The target was a GNAT family acetyltransferase from Limosilactobacillus: MTKQVQGRFRAVTSSPQDLAQLEAIMRETFTDTFASEQSAEDLNAFLDKNYNQPVLKRELADQDSETFFYEVDGQPAAYLKVNWNAAQTEKQFENALEIQRIYVRQQFQKLHIGGILMRHALEIAQQQNRDQIWLGVYEHNLNAQGFYQHYGFKRVGQHTFTVGTDRQTDFLLAKKL

The starting design was a 73-residue minibinder: MISDEALKLIYEVVEEYLKNGGKDKYEFTENFNKRAKDNPEAQKFFLGLVQKMGGAQAVDTLEFMYLAYKAKQ

Structure prediction before any mutation:
């Protein structure tokens, strides 16, 4: 019951193939948000207009950031984006590595890939001699919170996103290294 | 899907956020609420992203969309 899936990490490049694969993975979350409200045709037309590969190319060129695929049988099963220095999305975390994006594709879930991604991020932070690693997690994502707490992350702050009268909160979690 | 007018309002908030350094998500949220006070379509769109992925990932998604939009101008 403890055998992990066999796969490998690969740095995402600006090749047309890598950009297409990364874009496809990133569009999955957007379509989940609106799938019950719009036809697939309308969602794809909207995404084609508002999502494109040139933006990903700029992001991949940032020296203070790196994106990885985790590949299983030669196809991307998951991706991980980490940031440091000026590429971080919060100002308060000094000498830190941020996990900005951590995503496992639905057909590859329940193969313990989330832990593989987390350990890779921890290895990067240690190799860079960072004092801490941090991330944000949605308040209602209790499974993710439990996962991060298992790896020693603790709540150190939060952001409240009030939209009209609706209050939504992200927790900021950090682990000292 | 969200109208071009509501999306353009959202993009104005993102543009200001990036001009101010793109780091203060509390500032983003305050400015969004101020600008979209009377725009329930923009509110519904942003809230939908937040409820699916959390606030930080929702802002990141809007930033990505904005930069893609700018690249096409």
């Amino acid at each position: 019951m403890t055998k992990q899936v066999q796969g490998r990490f690969r740095a995402v490049t600006s090749s047309p193939q890598d950009l297409a694969q990364l874009e496809a993975i990133m569009r999955e979350t957007f379509t989940d948000t609106f799938a019950s409200e719009q036809s697939a045709e309308d969602l794809n037309a909207f995404l084609d207009k508002n999502y494109n590969q040139p933006v990903l190319k700029r992001e991949l060129a940032d020296q203070d950031s790196e994106t990885f695929f985790y590949e299983v049988d030669g196809q991307p099963a998951a991706y991980l984006k980490v940031n440091w220095n000026a590429a971080q999305t919060e100002k308060q975390f000094e000498n830190a590595l941020e996990i900005q994006r951590i995503y496992v594709r639905q057909q590859f879930q329940k193969l313990h890939i989330g832990g593989i991604l987390m350990r890779h991020a921890l290895e990067i932070a240690q190799q860079q001699n960072r004092d801490q690693i941090w991330l944000g997690v949605y308040e209602h994502n209790l499974n993710a919170q439990g996962f991060y707490q298992h790896y020693g992350f603790k709540r150190v702050g939060q952001h409240t996103f009030t939209v009209g009268t609706d209050r939504q909160t992200d927790f900021l979690l950090a682990k000292k290294l | 899907m969200i109208s071009d007018e509501a999306l353009k309002l959202i993009y104005e908030v993102v543009e200001e956020y990036l001009k101010n350094g793109g780091k203060d998500k509390y500032e983003f949220t305050e400015n969004f609420n101020k600008r979209a006070k009377d725009n329930p379509e923009a509110q519904k769109f942003f809230l939908g992203l937040v409820q699916k992925m959390g606030g930080a990932q929702a802002v990141d998604t809007l930033e990505f969309m904005y930069l893609a939009y700018k690249a096409k101008q």

The site had a helical side, with the target's Phe30, Phe34 and Phe46 as a hydrophobic patch, and a side made of strands, where its nonpolar Phe161 and Val163 lay among polar residues such as Gln168 and Asp170. The binder's third and fourth helices each touched both sides. All structures and binding outcomes here were computed, not measured. Each mutant carried replacements in the binder and was compared with the working design, the best one up to that point.

The first mutant had phenylalanine in place of Asn33, isoleucine in place of Val59 and asparagine in place of Asp60. Under these replacements, predicted affinity fell sharply. Asn33 had hydrogen-bonded to the backbone of target Thr162 and Gly164, and Asp60 had formed a salt bridge with target Arg101. Phenylalanine cannot make those bonds and asparagine has no charge, which may explain the loss, although the mutant could not be placed reliably on the target.

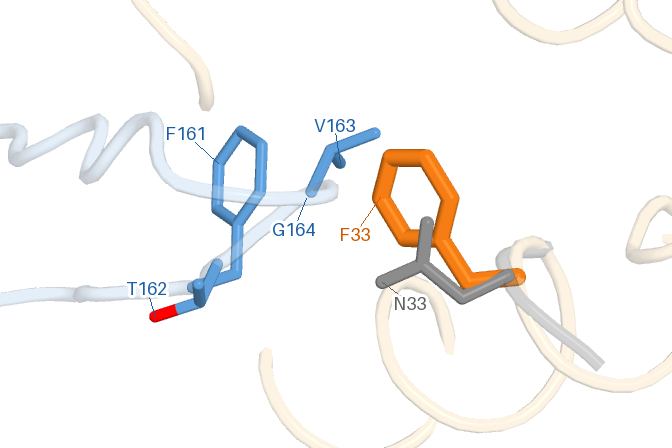
Phenylalanine (orange) in place of Asn33 (gray), with target residues Phe161 to Gly164 in blue. Here and below, any dashes link polar atoms that lie close in one sampled model; only those that persist from model to model count as bonds in the text.

With glutamine in place of Thr29, isoleucine in place of Leu49 and valine in place of Ala68, the modeled interaction was weakened. The original residues had rested against target Phe161, Phe34 and Asn50, respectively. Altered side-chain shapes may have spoiled those fits, but no dependable structure emerged to show which mattered.

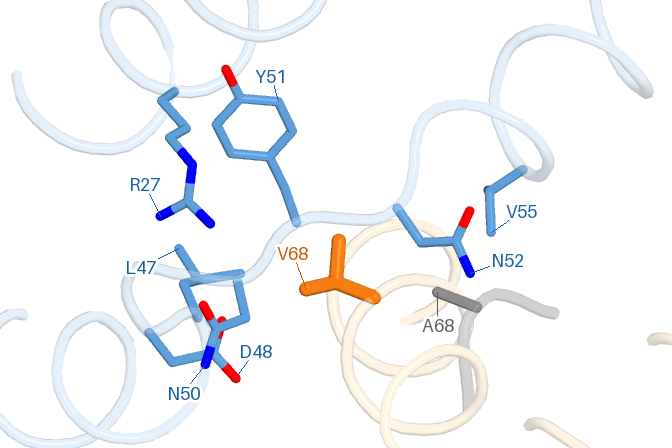
Valine in place of Ala68, near target Asn50, Tyr51 and Asn52.

For the mutant with leucine in place of Lys52, asparagine in place of Asp60 and methionine in place of Ala68, expected binding was far weaker than the working design's. Lys52 had leaned on target Thr33 and Ala68 on target Asn50, and the new contacts were uncertain. Removing the charge that paired with target Arg101 was again a suspect, though again not the only change.

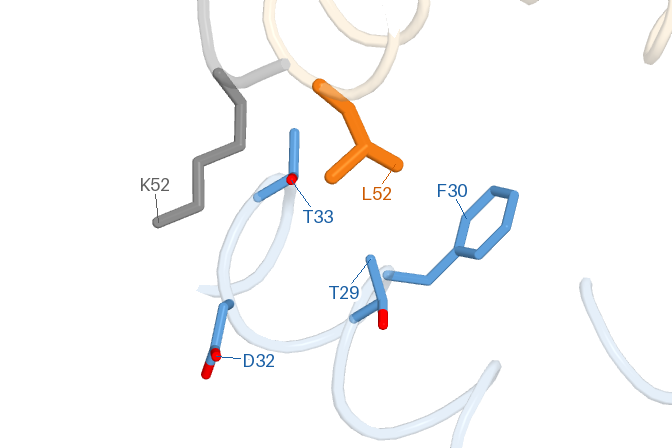
Leucine in place of Lys52, beside target Thr29, Phe30 and Thr33.

Under isoleucine in place of Met1, tyrosine in place of Lys44 and arginine in place of Ala68, predicted affinity dropped steeply. Lys44 had no regular partner, but Met1 had nestled among target Phe30, Phe34, Gln38, Leu43 and Phe46. Flexible methionine may fill that patch better than branched isoleucine, and arginine needs far more room than alanine. The model was too uncertain to confirm either idea.

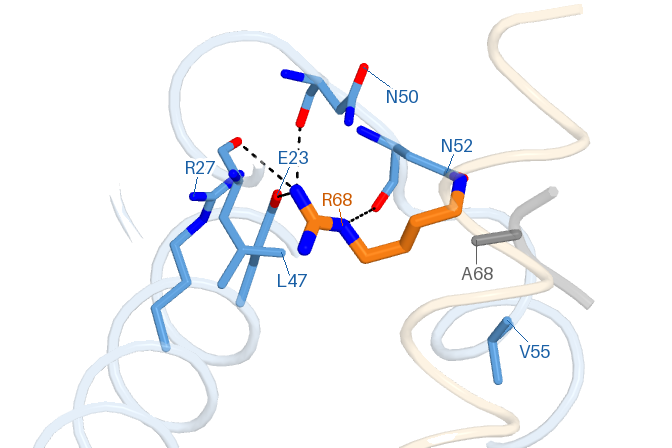
Arginine in place of Ala68, with target Arg27, Asn50 and Asn52.

In the mutant with aspartate in place of Tyr11, valine in place of Leu49 and alanine in place of Gly54, the computed interaction was greatly weakened. Tyr11 had hydrogen-bonded to target Asn50 and Leu49 had touched target Phe34, so the shorter side chains may have fallen short. Gly54 had only grazed target Tyr138 and Asp170. No trustworthy complex was obtained.

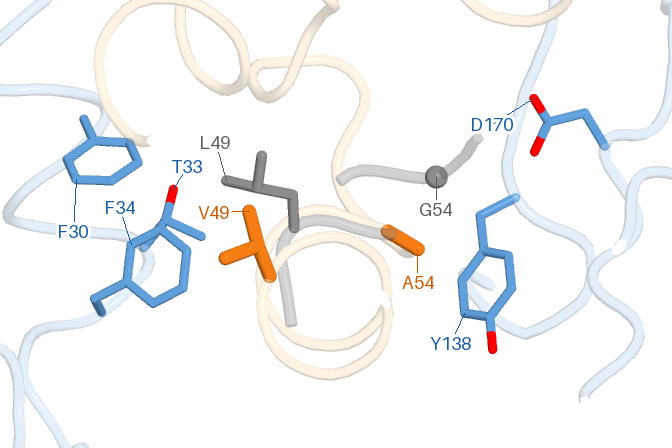
Alanine in place of Gly54 and valine in place of Leu49, with target Phe34, Tyr138 and Asp170.

With proline in place of Lys25, alanine in place of Phe46 and threonine in place of Val50, binding was expected to be weaker than the working design's. Lys25 had bonded to the backbone of target Thr89 and lain against target Phe161, while the binder's Phe46 and Val50 had met target Val163 and Gln168. The new arrangement was unresolved, but less nonpolar surface facing the strands was a plausible cause.

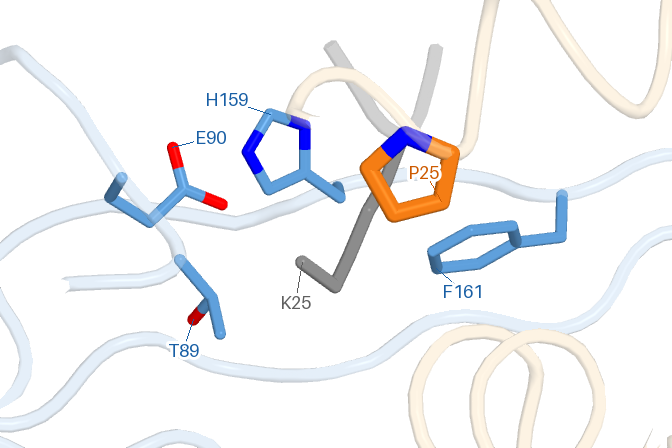
Proline in place of Lys25, near target Thr89, Glu90 and Phe161.

Under valine in place of Gln43, asparagine in place of Lys52 and leucine in place of Ala68, predicted affinity held about steady. Val43 kept the contact with target Val163, the new asparagine only brushed target Thr33, and Leu68 left target Asn50. The binder shifted, bringing its Tyr26 onto target Phe161 and Asp170 while its Met1 lost several neighbors. Gains and losses may have canceled, and the starting sequence remained the working design.

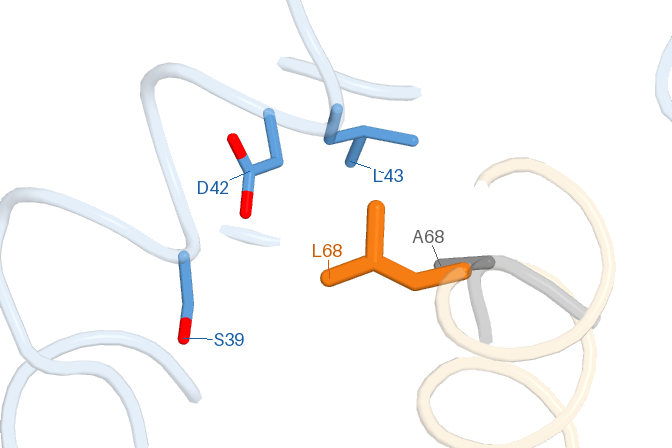
Leucine in place of Ala68, with the old binder laid onto the new pose and target Ser39, Asp42 and Leu43 drawn.

With alanine in place of Leu47 as the sole replacement, the modeled interaction was much weakened. This third-helix leucine had spanned target Val163, Asp166 and Gln168. The mutant gave no reliable structure, but a methyl group probably could not cover the same stretch of strand.

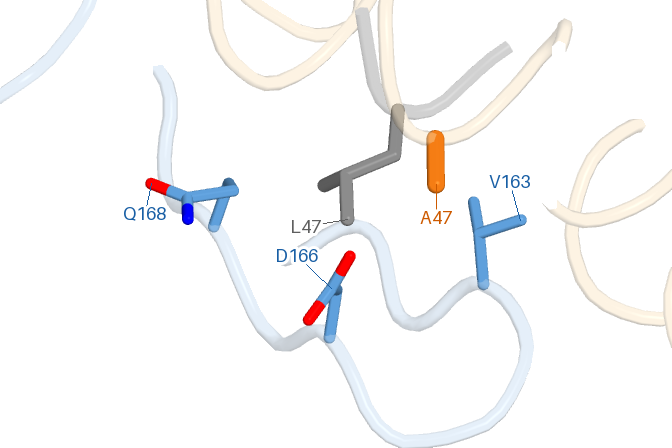
Alanine in place of Leu47, facing target Val163, Asp166 and Gln168.

For isoleucine in place of Gly48, expected binding was far stronger than the working design's. Glycine had made no lasting contact, whereas isoleucine reached from the third helix to target Phe34 and Glu37, and the binder's Lys44 gained a salt bridge to that glutamate. The side chain probably filled unused space beside the aromatic ring, and losing a flexible glycine may also have steadied the helix. This mutant became the working design.

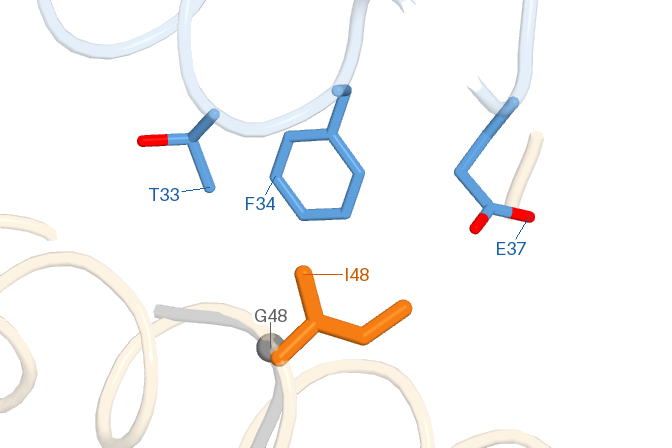
Isoleucine in place of Gly48, facing target Thr33, Phe34 and Glu37.

Under alanine in place of Met1, glutamine in place of Lys23 and phenylalanine in place of Gln57, predicted affinity went far down. Alanine could hardly match methionine's reach into the aromatic patch. Lys23 had also bonded to the target backbone at Ala86 and Gln88, and Gln57 to the backbone of target Gln100. With no clear placement for the mutant, any of these could have been responsible.

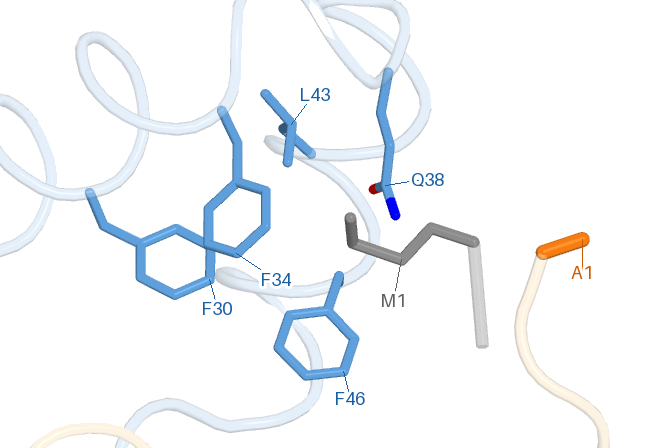
Alanine in place of Met1, among target Phe30, Phe34, Gln38, Leu43 and Phe46.

In the mutant with leucine in place of Gly55, the computed interaction was severely weakened. At the start of the fourth helix, the backbones of Gly55 and Ala56 had hydrogen-bonded to target Asp170. Leucine found target Phe161, but both bonds disappeared. An aspartate suits the exposed amide groups at the beginning of a helix, and in this background the new contacts apparently did not repay that loss.

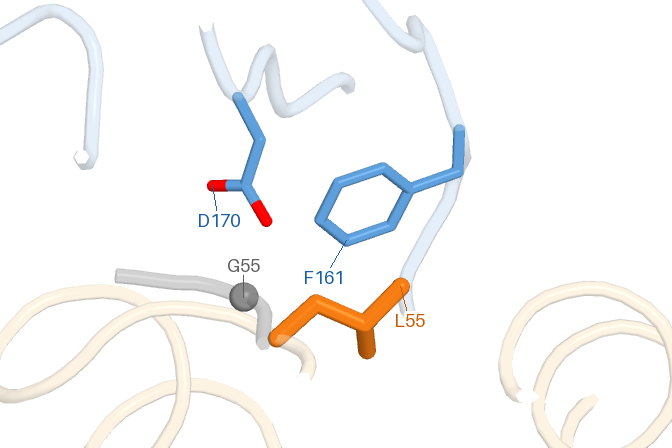
Leucine in place of Gly55, with target Phe161 and Asp170.

With lysine in place of Glu5, asparagine in place of Gln57 and serine in place of Ala68, binding was expected to be stronger than the working design's. Position 5 stayed clear of the target, and Asn57 lost the bond to the backbone of target Gln100. Where alanine had simply touched target Asn52, Ser68 hydrogen-bonded to its backbone and also met target Asn50 and Tyr51. The small hydroxyl was a plausible contributor, though it was not tested alone. All three replacements were carried forward.

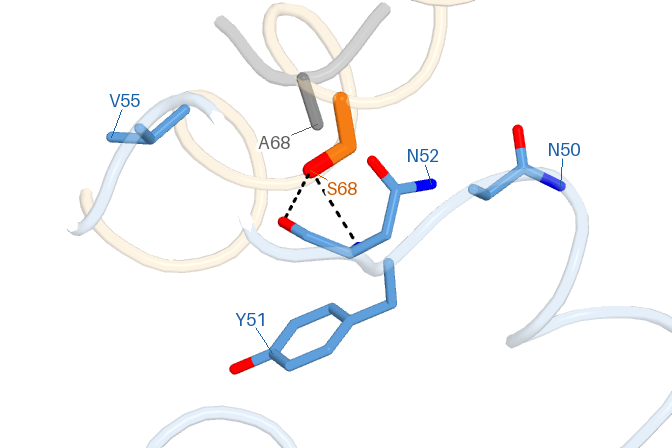
Serine in place of Ala68, beside target Asn50, Tyr51 and Asn52.

Under leucine in place of Gly55, tryptophan in place of Tyr69 and serine in place of Lys72, predicted affinity went up. Leu55 again traded the bond to target Asp170 for contact with target Phe161. Trp69 had no consistent partner, and Ser72 gave up a bond to the backbone of target Asp48. Elsewhere, the binder's Asp4, Leu7 and Gly22 engaged target Lys49, Asn50 and Arg58, while its Tyr11 and Tyr26 lost contacts. The local contacts did not explain the gain, but a replacement that had been harmful alone was evidently tolerated in new company. All three entered the working design.

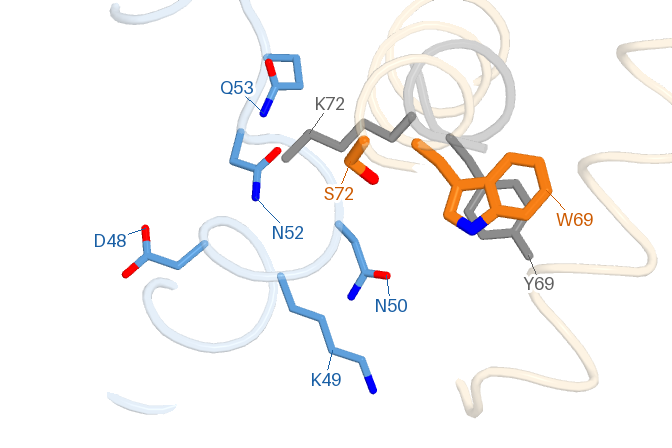
Serine in place of Lys72 and tryptophan in place of Tyr69, near target Asp48, Lys49, Asn50 and Gln53.

With valine in place of Ile48, the modeled interaction was essentially preserved. Valine, one carbon smaller, still lay against target Phe34 but no longer reached target Glu37, suggesting that the ring was the more important partner. The working design kept isoleucine.

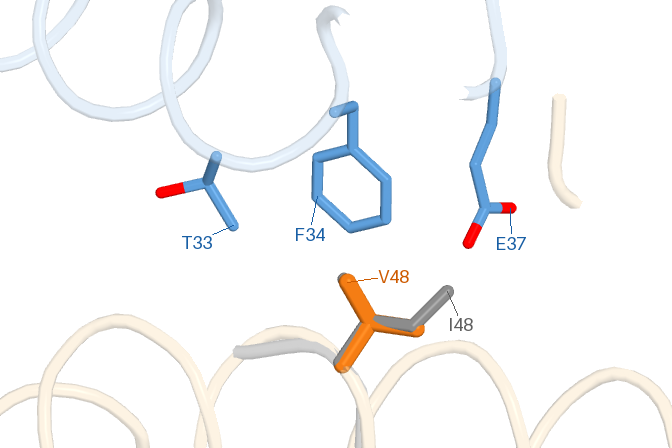
Valine in place of Ile48, with target Thr33, Phe34 and Glu37.

For methionine in place of both Phe46 and Phe64, together with alanine in place of Ser68, expected binding was far weaker than the working design's. Met46 still touched target Val163. Met64 kept target Met26 but exchanged target Tyr51 and Lys57 for Val55, and Ala68 lost serine's bonds to the backbone of target Asn52 and Gln53. The damage therefore seemed to lie in the fourth helix, through the missing ring, the missing hydroxyl or both.

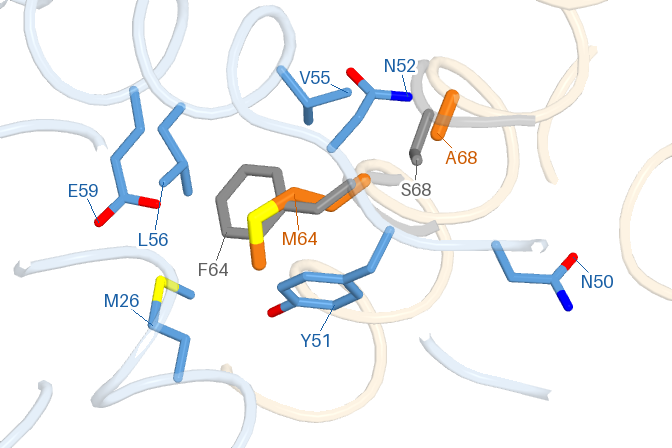
Methionine in place of Phe64 and alanine in place of Ser68, with target Met26, Tyr51, Asn52 and Val55.

Under valine in place of Leu49, glutamate in place of Lys52 and valine in place of Asn57, predicted affinity fell a long way. Positions 49 and 52 kept their contacts with target Phe34 and Thr33. In the working design, however, Asn57 had come to hydrogen-bond with target Gln100 and Arg101, and valine merely skimmed them. Putting a hydrocarbon against this polar patch was the likeliest cost.

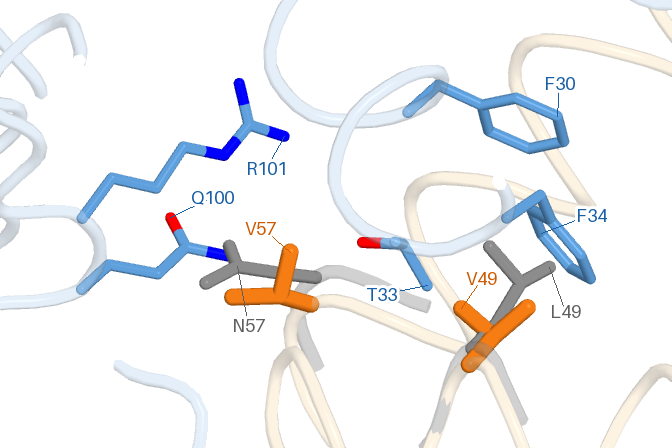
Valine in place of both Asn57 and Leu49, with target Phe34, Gln100 and Arg101.

In the mutant with glutamine in place of Asp4, arginine in place of Ile48 and aspartate in place of Val50, the computed interaction was weakened. Arg48 stayed on target Phe34 and added a salt bridge to target Glu37, but Gln4 lost the bridge to target Lys49. Asp50 left target Val163 and brought a negative charge close to target Asp170. That repulsion and the lost contacts may have outweighed the new pairing.

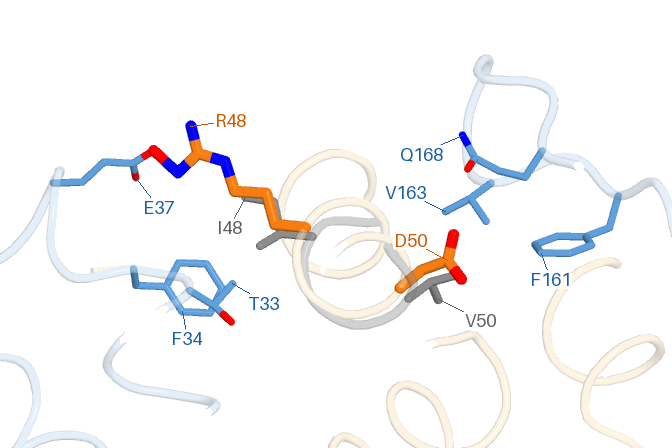
Arginine in place of Ile48 and aspartate in place of Val50, with target Phe34, Glu37, Phe161 and Val163.

With threonine in place of Ile2, leucine in place of Phe45 and tyrosine in place of Phe64, binding was expected to be far weaker than the working design's. Position 2 let go of target Phe46, position 45 of target Phe30 and Phe34, and position 64 of target Met26, Tyr51 and Lys57. The binder shifted, and its Met1 also lost much of its hold. Hydrophobic packing on the helical side appeared to have come apart, though no single replacement could be blamed.

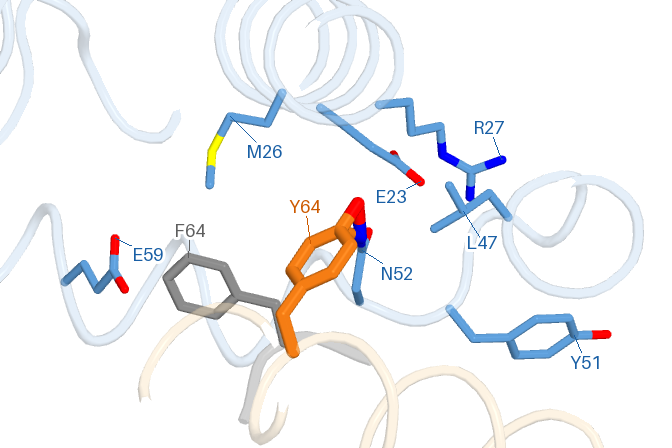
Tyrosine in place of Phe64, near target Met26, Tyr51 and Asn52.

The best design overall combined Lys5, Ile48, Leu55, Asn57, Ser68, Trp69 and Ser72. It had a confidently modeled interface and was predicted to bind far better than the start.

Its sequence was: MISDKALKLIYEVVEEYLKNGGKDKYEFTENFNKRAKDNPEAQKFFLILVQKMGLANAVDTLEFMYLSWKASQ

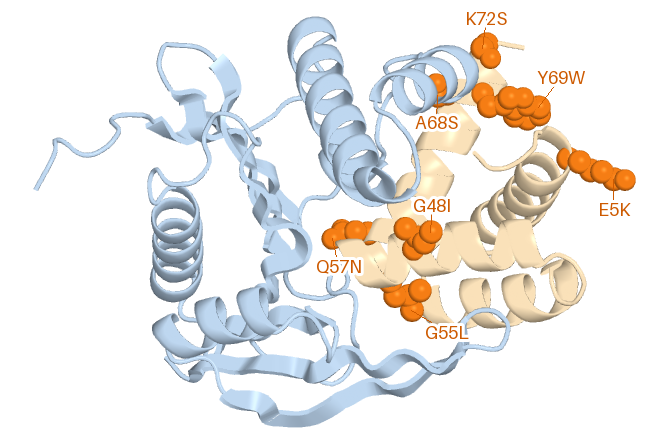
The final complex, with the target pale blue, the binder pale orange and the side chains that differ from the start as orange spheres.

The predictions favored a binder whose third helix laid hydrophobic side chains against both sides of the site. The clearest evidence, from single replacements, supported leucine at 47 against target Val163 and isoleucine or valine at 48 against target Phe34. Grouped replacements suggested, less firmly, keeping the binder's Met1, Ile2 and Phe45 on the aromatic patch, Leu49 by target Phe34, a nonpolar residue at 50, and Phe64 against target Met26 and Tyr51.

Around that core, they favored well-matched polar groups, again on evidence from grouped changes: the binder's Asn33 and Ser68 for the target's backbone, and its Asn57 and Asp60 for target Gln100 and Arg101. Leucine at 55 depended on the surrounding sequence. The predictions generally disfavored trimming the hydrophobic anchors, stripping those polar positions of their bonding groups or charge, and putting an acid at 50 near target Asp170, and no mutant with a bulky residue at 68 came out ahead.